The target was a MaoC family dehydratase from Chloroflexota.

Target sequence: MTTEYPKLYFEDVDLGDEIGPVVLSVSDEQVVDFCSLWGNPAPNRFTDQAEAERVGLEGPIVPGIMTMALVSRVLTDWAGAETVADLDLVFRGSVPHNEPLHMGIQISDTSEDDTGNMVQCDITMTNPAADRRYLIGTAMLNLPSRDAA

Starting minibinder sequence: SLLDEDDEDYFERLTLRVLARDGDVLTVRLTATKAGATVTVEVDLEDEPDPFGPEFIADKFPDFLDVQ

Predicted complex (target, then binder):
């Protein structure tokens, strides 16, 4: 058993700080693998062009819950999984495969009290070149303090 | 799912909340809201470096939470 040090301390962040930019992309194979494990295997609107077109989409899309997991990974890579208290996402558009997804993360509130050091992050996912906005949201993180009282 | 068949409609909202951390186990609540209907699931996840990653999420939340 190993003990890991915190990736991020409350004293290391300030209101208005921007994390990133983080640019990611989701491949066809990643979505197929996700859907299989998820219990909704190909073919479906997430994996197959014809199925996507049948329901009015331009092409296969990333499942919303998969997008949530990818957003979570960006946060936990930065701040540590132990810090995540809440994630709240509102979807504005379908996320395509194989296109750049620009994540914006900005600290929009911080508070320190007897129960913890809470940091609110505002989240966006967009493709500016395509003028697309896929989601907006917030995360609440509870960060450790270097000066733990 | 009927939602799959008609779905230019996105789920409006997905919320994940950590309810408890107990040893190696995280208890989380996932809530999906679509077209005014809300589905909530609570599960235990292992407390690992990437407990919210796609592999764990796919395995713990069956396809009935189809949020796009």
């Amino acid at each position: 058993m190993t003990t890991e040090y915190p990736k991020l301390y409350f004293e290391d962040v300030d209101l208005g700080d921007e994390i990133g930019p983080v640019v990611l992309s989701v491949s066809d194979e990643q979505v197929v693998d996700f859907c299989s494990l998820w219990g909704n295997p190909a073919p479906n609107r997430f994996t197959d062009q014809a199925e996507a077109e049948r329901v009015g989409l331009e092409g296969p899309i990333v499942p919303g819950i998969m997008t949530m997991a990818l957003v979570s990974r960006v946060l936990t890579d930065w701040a540590g999984a132990e810090t995540v208290a809440d994630l709240d996402l509102v979807f504005r558009g379908s996320v395509p495969h194989n296109e750049p997804l620009h994540m914006g993360i900005q600290i929009s509130d911080t508070s320190e009290d007897d129960t913890g050091n809470m940091v609110q992050c505002d989240i966006t996912m967009t493709n500016p070149a395509a003028d697309r906005r896929y989601l907006i949201g917030t995360a609440m993180l509870n960060l450790p303090s270097r000066d733990a009282a | 799912s009927l939602l799959d068949e008609d779905d230019e409609d996105y789920f409006e909202r997905l919320t994940l909340r950590v309810l408890a951390r107990d040893g190696d186990v995280l208890t989380v609540r996932l809530t999906a809201t679509k077209a005014g209907a809300t589905v909530t699931v609570e599960v235990d996840l292992e407390d690992e470096p990437d407990p919210f990653g796609p592999e764990f999420i796919a395995d713990k939340f069956p396809d009935f939470l189809d949020v796009q």

Nothing was measured experimentally; all structures and effects on binding are computational predictions.

The first mutant carried F61P. In the starting binder, Phe61 rested against the target's Ile65 and made a backbone hydrogen bond to its Trp38. Predicted binding was essentially unchanged, so the starting sequence remained the working design. The pose shifted and Pro61 found no lasting contact, but new packing elsewhere, including binder Phe11 on target Phe91, may have compensated.

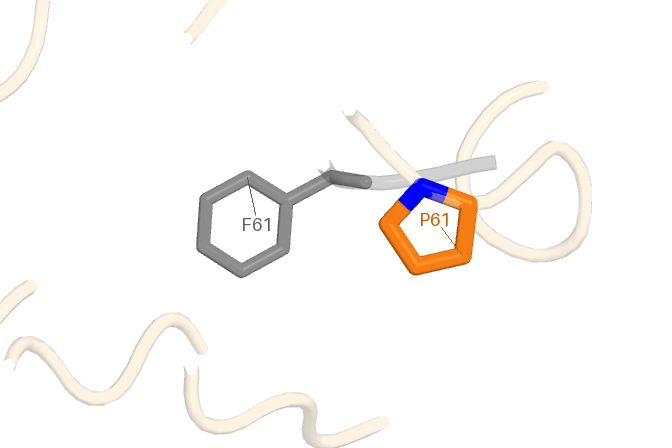
F61P, with no target residue near enough to draw; close-ups show old side chains in gray, new ones in orange and target residues in blue. In every panel, a dashed line is a polar contact in that particular model; the text goes by what most predictions agree on, which may be fewer bonds.

R17H replaced an arginine on the binder's first strand that formed a salt bridge with target Asp86. This mutant was predicted to bind about as tightly as the working design and was not kept. His17 only grazed the target's Ala85 and Asp86, which suggested that this salt bridge was dispensable.

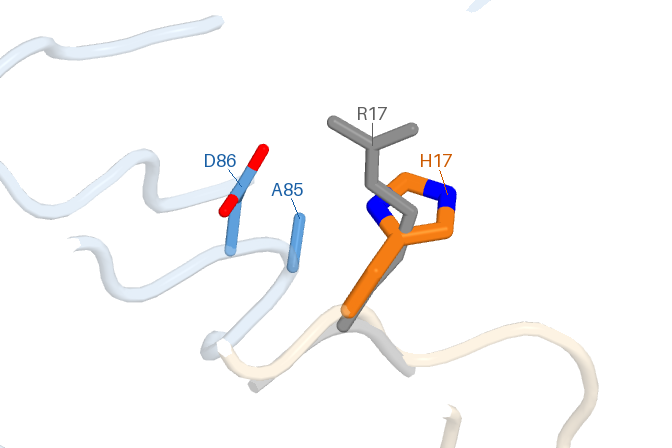
R17H beside target Ala85 and Asp86.

P54V changed a proline in the binder's second helix that nestled against target Phe34, Ala69, Leu70 and Arg73. The mutant was predicted to bind more weakly and was dropped. Val54 retained Phe34 and Ala69 but no longer reached Leu70 or Arg73. Valine is also small and nonpolar, so the shape of the proline ring probably mattered at this largely hydrophobic patch.

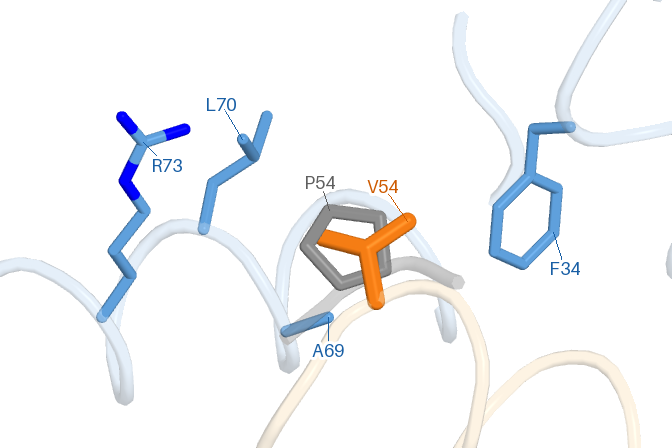
P54V with target Phe34, Ala69, Leu70 and Arg73.

In R13Q, the outgoing arginine had paired with target Asp88 and lain against Val90. The prediction showed no real change in binding, and the working design stood. Gln13 hydrogen-bonded to Asp88 and still covered Val90, so a long, neutral hydrogen-bond donor appeared able to stand in for the charge.

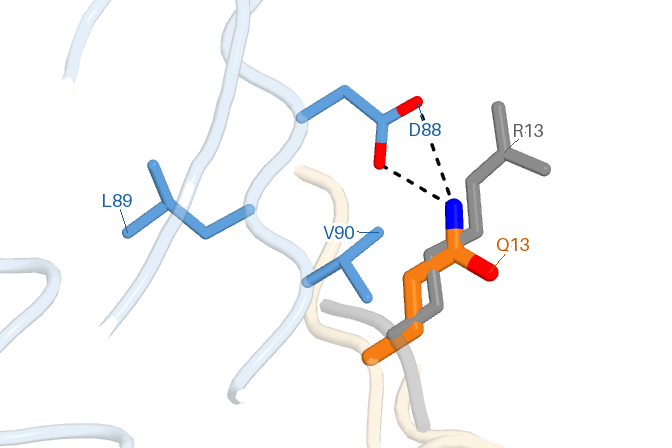
R13Q near target Asp88, Leu89 and Val90.

E5L altered a residue in the binder's first helix that had no persistent contact with the target. Predicted binding stayed about level, and the mutation was set aside. Leu5 did not engage the target either, so the added hydrophobic surface presumably had nothing to bury itself against.

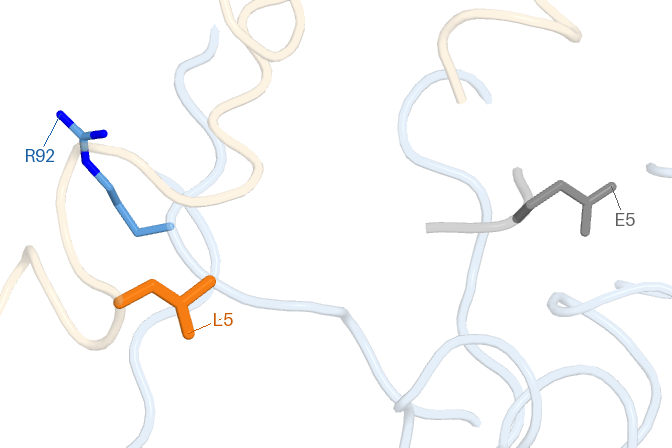
E5L and target Arg92, with the old binder superposed on the new pose.

E55D shortened a second-helix glutamate that formed a salt bridge with target Arg73. The mutant was predicted to bind neither more tightly nor more weakly, and it was not adopted. Asp55 gave up the bridge and leaned on target Leu37 instead. Ion pairs exposed to water often contribute little, which may have been the case here.

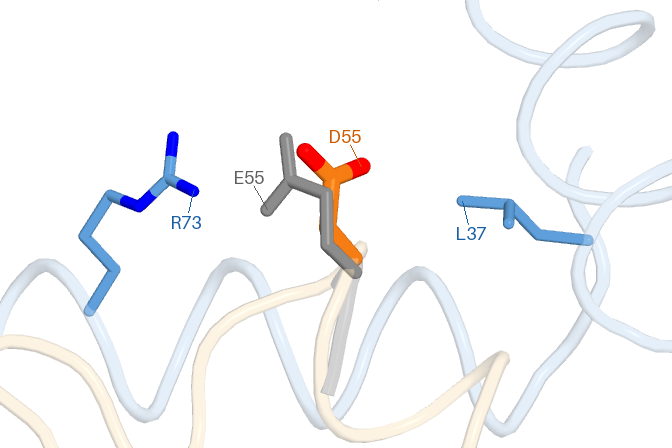
E55D with target Leu37 and Arg73.

The next mutant combined D7S and L16N. Binder Asp7 had no regular partner on the target, while Leu16 touched target Met68 and paired its backbone with that of Leu87. Weaker binding was predicted, and both mutations were discarded. Ser7 remained unengaged and Asn16 kept the leucine's contacts, although binder Arg21 lost hydrogen bonds to the backbone of target Ala81 and Val84. A polar amide set against a nonpolar methionine was a plausible cause, but neither mutation was tested alone.

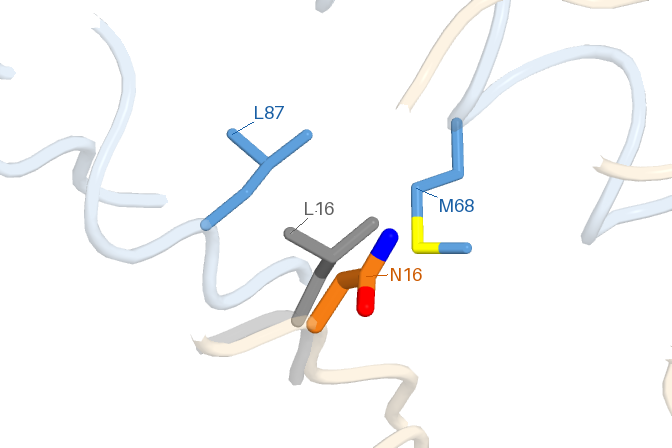
L16N beside target Met68 and Leu87.

D9N and T15R were made together. The binder's Asp9 lay in a loop without lasting target contact, and Thr15, on the first strand, hydrogen-bonded to target Asp88. This mutant was predicted to bind more tightly and became the working design. Asn9 still had no partner, whereas Arg15 formed a salt bridge with target Asp86 and lay along Asp88. Binder Phe52 also gained a backbone hydrogen bond to target Ser72. A long, positive side chain should suit those neighbouring aspartates, though the gain could not be assigned to T15R alone.

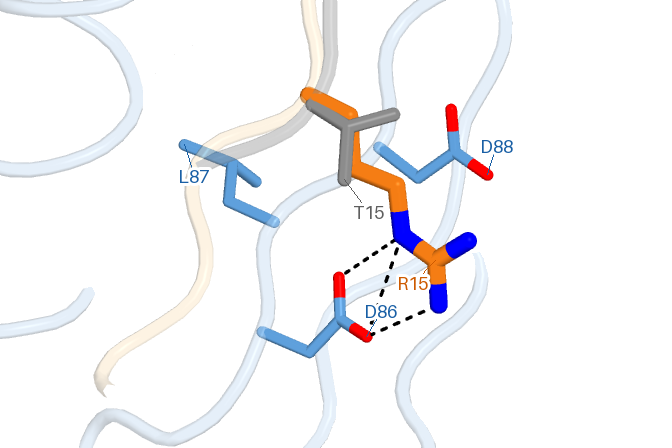
T15R with target Asp86, Leu87 and Asp88.

P49R replaced a loop proline that only brushed target Ala81. Binding was predicted to be much the same, and the mutation was not carried forward. Arg49 made glancing contact with the target's Glu4 and Ala81 but formed no salt bridge, as might be expected of a flexible side chain at the rim of the interface.

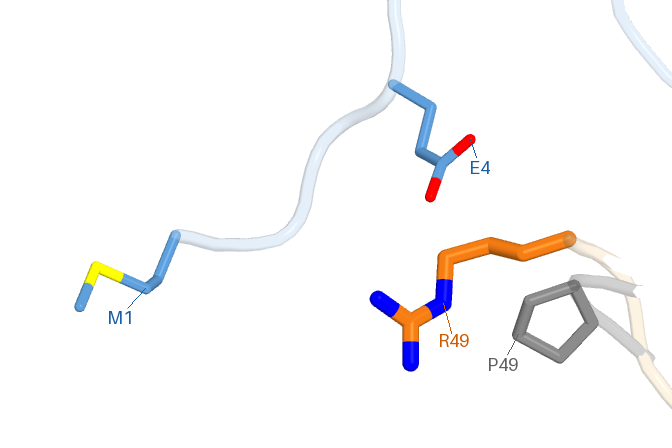
P49R near target Met1 and Glu4.

P54E and I57A both fell in the binder's second helix. Pro54 sat on target Phe34, Ala69, Leu70 and Arg73, and Ile57 on Ile65, Met68 and Ala69. The pair was predicted to bind more weakly and was rejected. Glu54 held only Phe34, with no salt bridge to Arg73, and Ala57 had no stable contact. Adding a charge and trimming a side chain probably both reduced the cover over this nonpolar surface, in unknown shares.

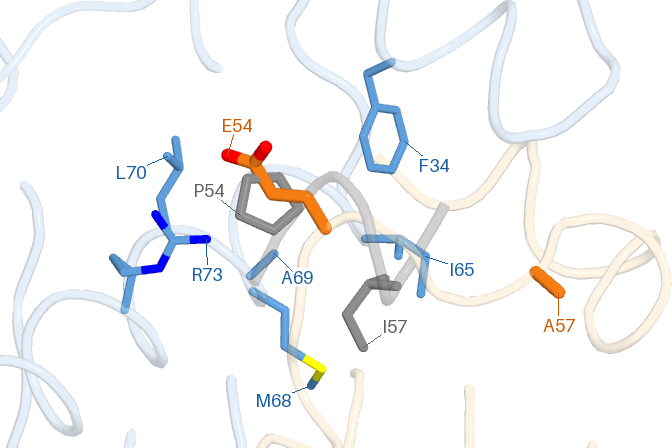
P54E and I57A with target Phe34, Ile65, Met68, Ala69, Leu70 and Arg73.

Another mutant paired P54A with L65P. Pro54 had the same contacts around target Phe34 and Ala69, while the binder's Leu65, in a loop, lightly touched target Trp38. Predicted binding weakened, leaving the working design in place. Ala54 merely skimmed the target's Phe34, Leu37 and Ala69, and Pro65 lost touch with the target. Like valine and glutamate, alanine seemed unable to fill the proline's place, although L65P may have contributed.

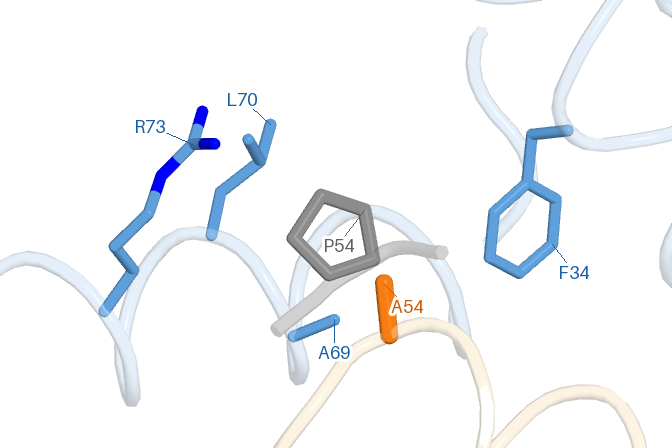
P54A with target Phe34, Ala69, Leu70 and Arg73.

L30M and E55Y came next. Leu30, on the binder's second strand, had lain on target Ile65 and Met68, and Glu55 had paired with Arg73 in the starting model. This mutant was predicted to bind more weakly than the working design and was not retained. Met30 touched only Met68, while Tyr55 lay against target Val84 and hydrogen-bonded to its backbone. Binder Phe52 lost its hold on target Ser72 and Val84, and Ile57 came off Ile65. Since E55D had shed the salt bridge harmlessly, disturbed packing from either mutation was the likelier explanation.

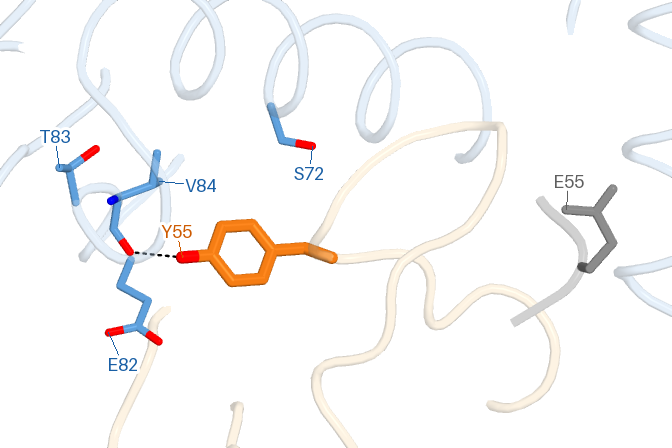
E55Y with target Ser72, Glu82, Thr83 and Val84, the old binder superposed on the new pose.

F52D was combined with Q68W. Binder Phe52 rested on target Val84 and made a backbone hydrogen bond to Ser72; the terminal Gln68 hydrogen-bonded with target Arg45 and Gly93. The prediction was for far weaker binding, and both mutations were dropped. Asp52 scarcely reached the target's Ala69 and Arg73, and Trp68 lay on Gly64 and Phe91 without the glutamine's hydrogen bonds. Losing the aromatic cover on Val84, the polar anchoring of the tail, or both could have accounted for the result.

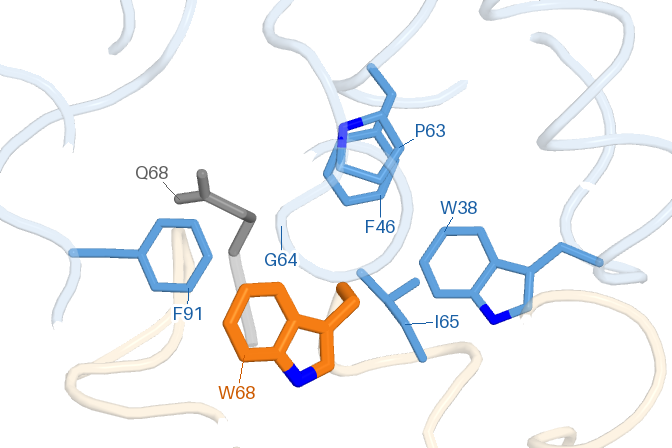
Q68W with target Trp38, Phe46, Pro63, Gly64, Ile65 and Phe91, the old binder superposed on the new pose.

F11R changed a residue at the start of the binder's first strand that made only marginal contact with target Phe91. Tighter binding was predicted, and this mutant became the working design. Arg11 formed a backbone hydrogen bond with Phe91 and stretched along the target's Phe91, Arg92 and Gly93. Nearby, binder Asp7 gained a salt bridge with Arg92 and Tyr10 settled on Val90. The benefit seemed to come from extending the strand pairing and drawing in the preceding loop, since the new arginine made no salt bridge with the target itself.

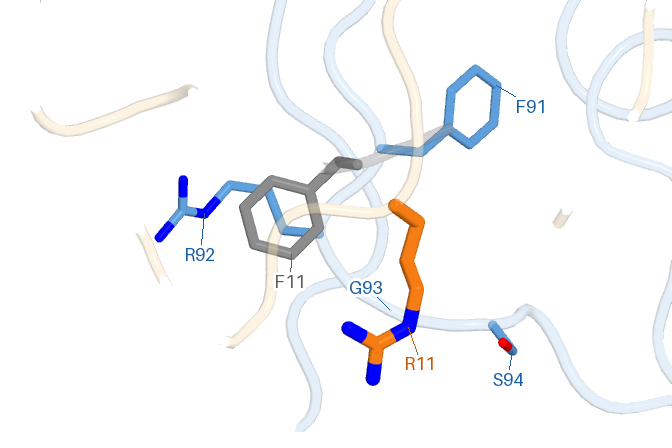
F11R with target Phe91, Arg92, Gly93 and Ser94, the old binder superposed on the new pose.

R11P then replaced that arginine, which was backbone-bonded to target Phe91 and lay along Arg92 and Gly93. The mutant was predicted to bind more weakly, so Arg11 stayed. Pro11 made no lasting contact, binder Asp7 lost target Arg92, and Tyr10 and Arg13 left Val90. Proline lacks an amide hydrogen and fits poorly in a paired strand, so it probably frayed this end of the interface.

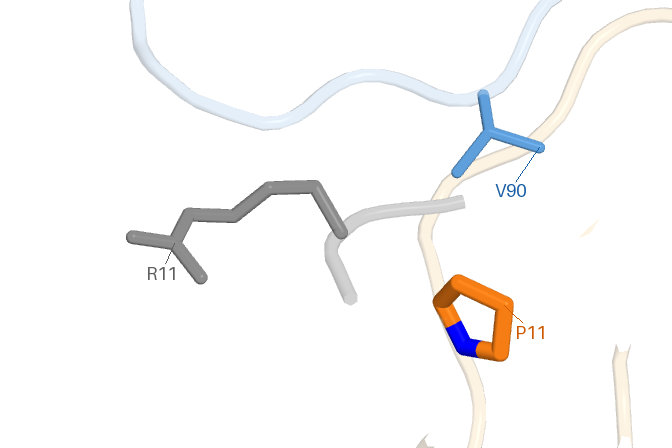
R11P near target Val90, with the old binder superposed on the new pose.

D59K and D63P each removed an aspartate from the binder. Asp59 had no settled target contact, while Asp63 touched target Trp38 and Asn40 and hydrogen-bonded to the latter. Binding was predicted to weaken, and neither mutation was kept. Lys59 just reached target Leu37, and Pro63 lay on Trp38, Gly39 and Asn40 without the hydrogen bond. Binder Lys34 came close to the like-charged target Arg45, and the new bonds made by Arg11 and Asp7 disappeared. A shift in the whole fit may have been responsible, but it could not be traced to one mutation.

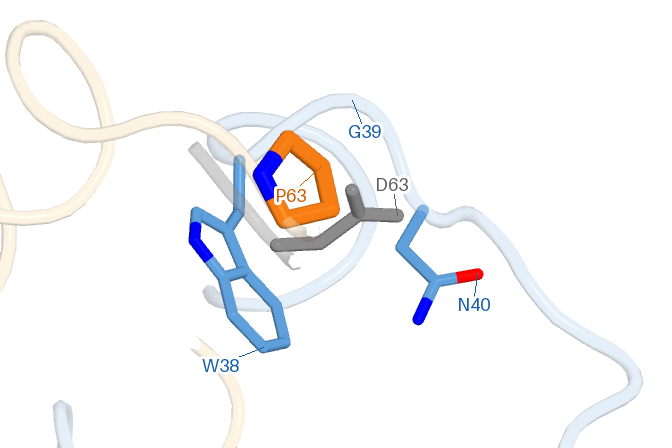
D63P with target Trp38, Gly39 and Asn40.

E12V and I57L formed the following mutant. Binder Glu12 paired its backbone with target Phe91, and Ile57 covered Ile65, Met68 and Ala69. It was predicted to bind more weakly, and the working design was unchanged. Val12 preserved the pairing and added packing on Phe91, but Leu57 missed Ile65. Binder Leu16 also left target Met68, and Asp66 lost contacts with Trp38 and Ile65. The different branching of leucine may have loosened the hydrophobic centre, although E12V could not be excluded as the cause.

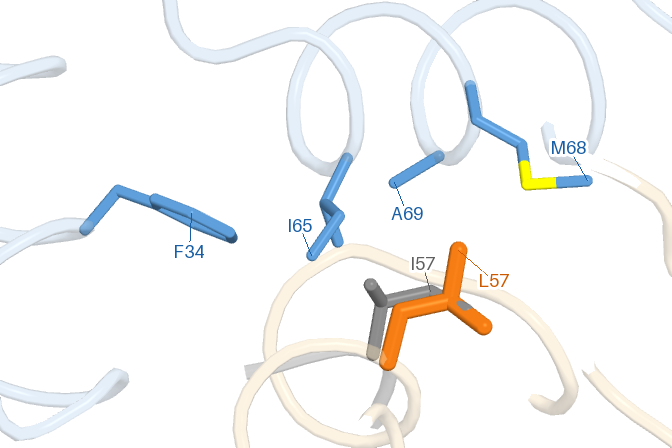
I57L with target Phe34, Ile65, Met68 and Ala69.

G53S added a side chain just before the binder's second helix, where Gly53 faintly contacted target Ala69 and Ser72. This mutant was predicted to bind far more weakly and was discarded. Ser53 had no stable contact, binder Asp50 lost its salt bridge to target Arg73, and Arg11 came away from Phe91. The glycine's own contacts did not explain so large an effect. The loop may have needed a backbone conformation, or a close approach to the target, that only glycine readily allows.

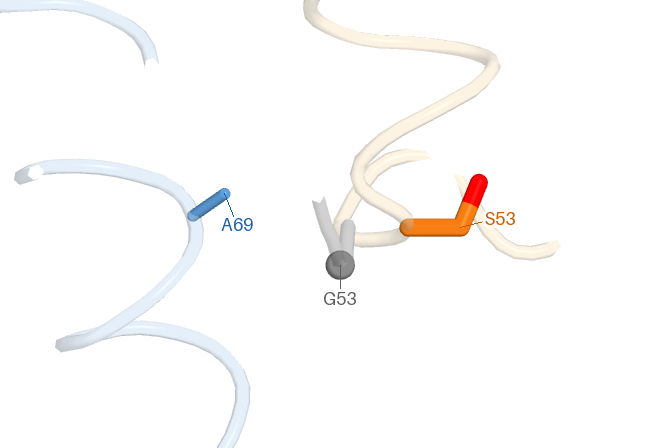
G53S beside target Ala69.

The best design overall carried D9N, F11R and T15R, and was predicted to bind far more tightly than the starting minibinder, with a confidently modelled interface.

Final sequence: SLLDEDDENYRERLRLRVLARDGDVLTVRLTATKAGATVTVEVDLEDEPDPFGPEFIADKFPDFLDVQ

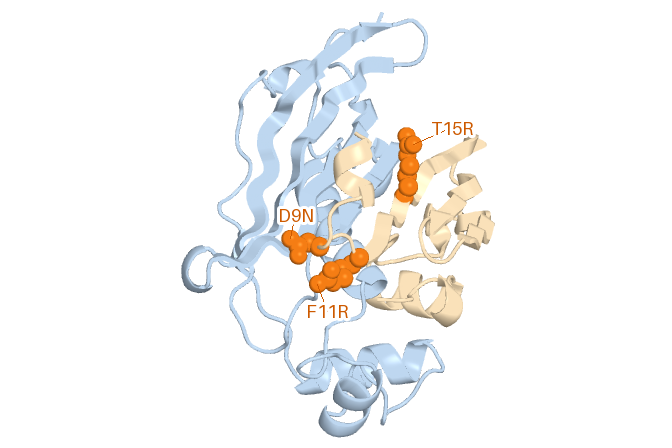
The final complex, with the target in pale blue, the binder in pale orange and the side chains that differ from the start as orange spheres.

The predictions favored a binder whose strand, from residue 11 to 18, paired with the target's strand from Ala85 to Phe91. They preferred arginine at binder position 11 to phenylalanine or proline and, in combination with Asn9, arginine at 15 facing target Asp86 and Asp88. Positions 13 and 17 tolerated glutamine and histidine respectively, and position 55 did not need its salt bridge. The target's nonpolar surface around Phe34, Ile65, Met68 and Ala69 appeared to call for closely fitted hydrophobic side chains, supplied by binder Leu14, Leu16, Leu30, Pro54, Ile57 and Ala58, with Phe52 covering target Val84 and the polar Asp63, Asp66 and Gln68 securing the tail. The clearest changes to avoid, by prediction, were replacing Gly53 or Pro54 and putting proline at 11. On the less certain evidence of paired mutations, the models also disfavored polar residues at 16 and 52, alanine or leucine at 57, and loss of the tail's hydrogen bonds.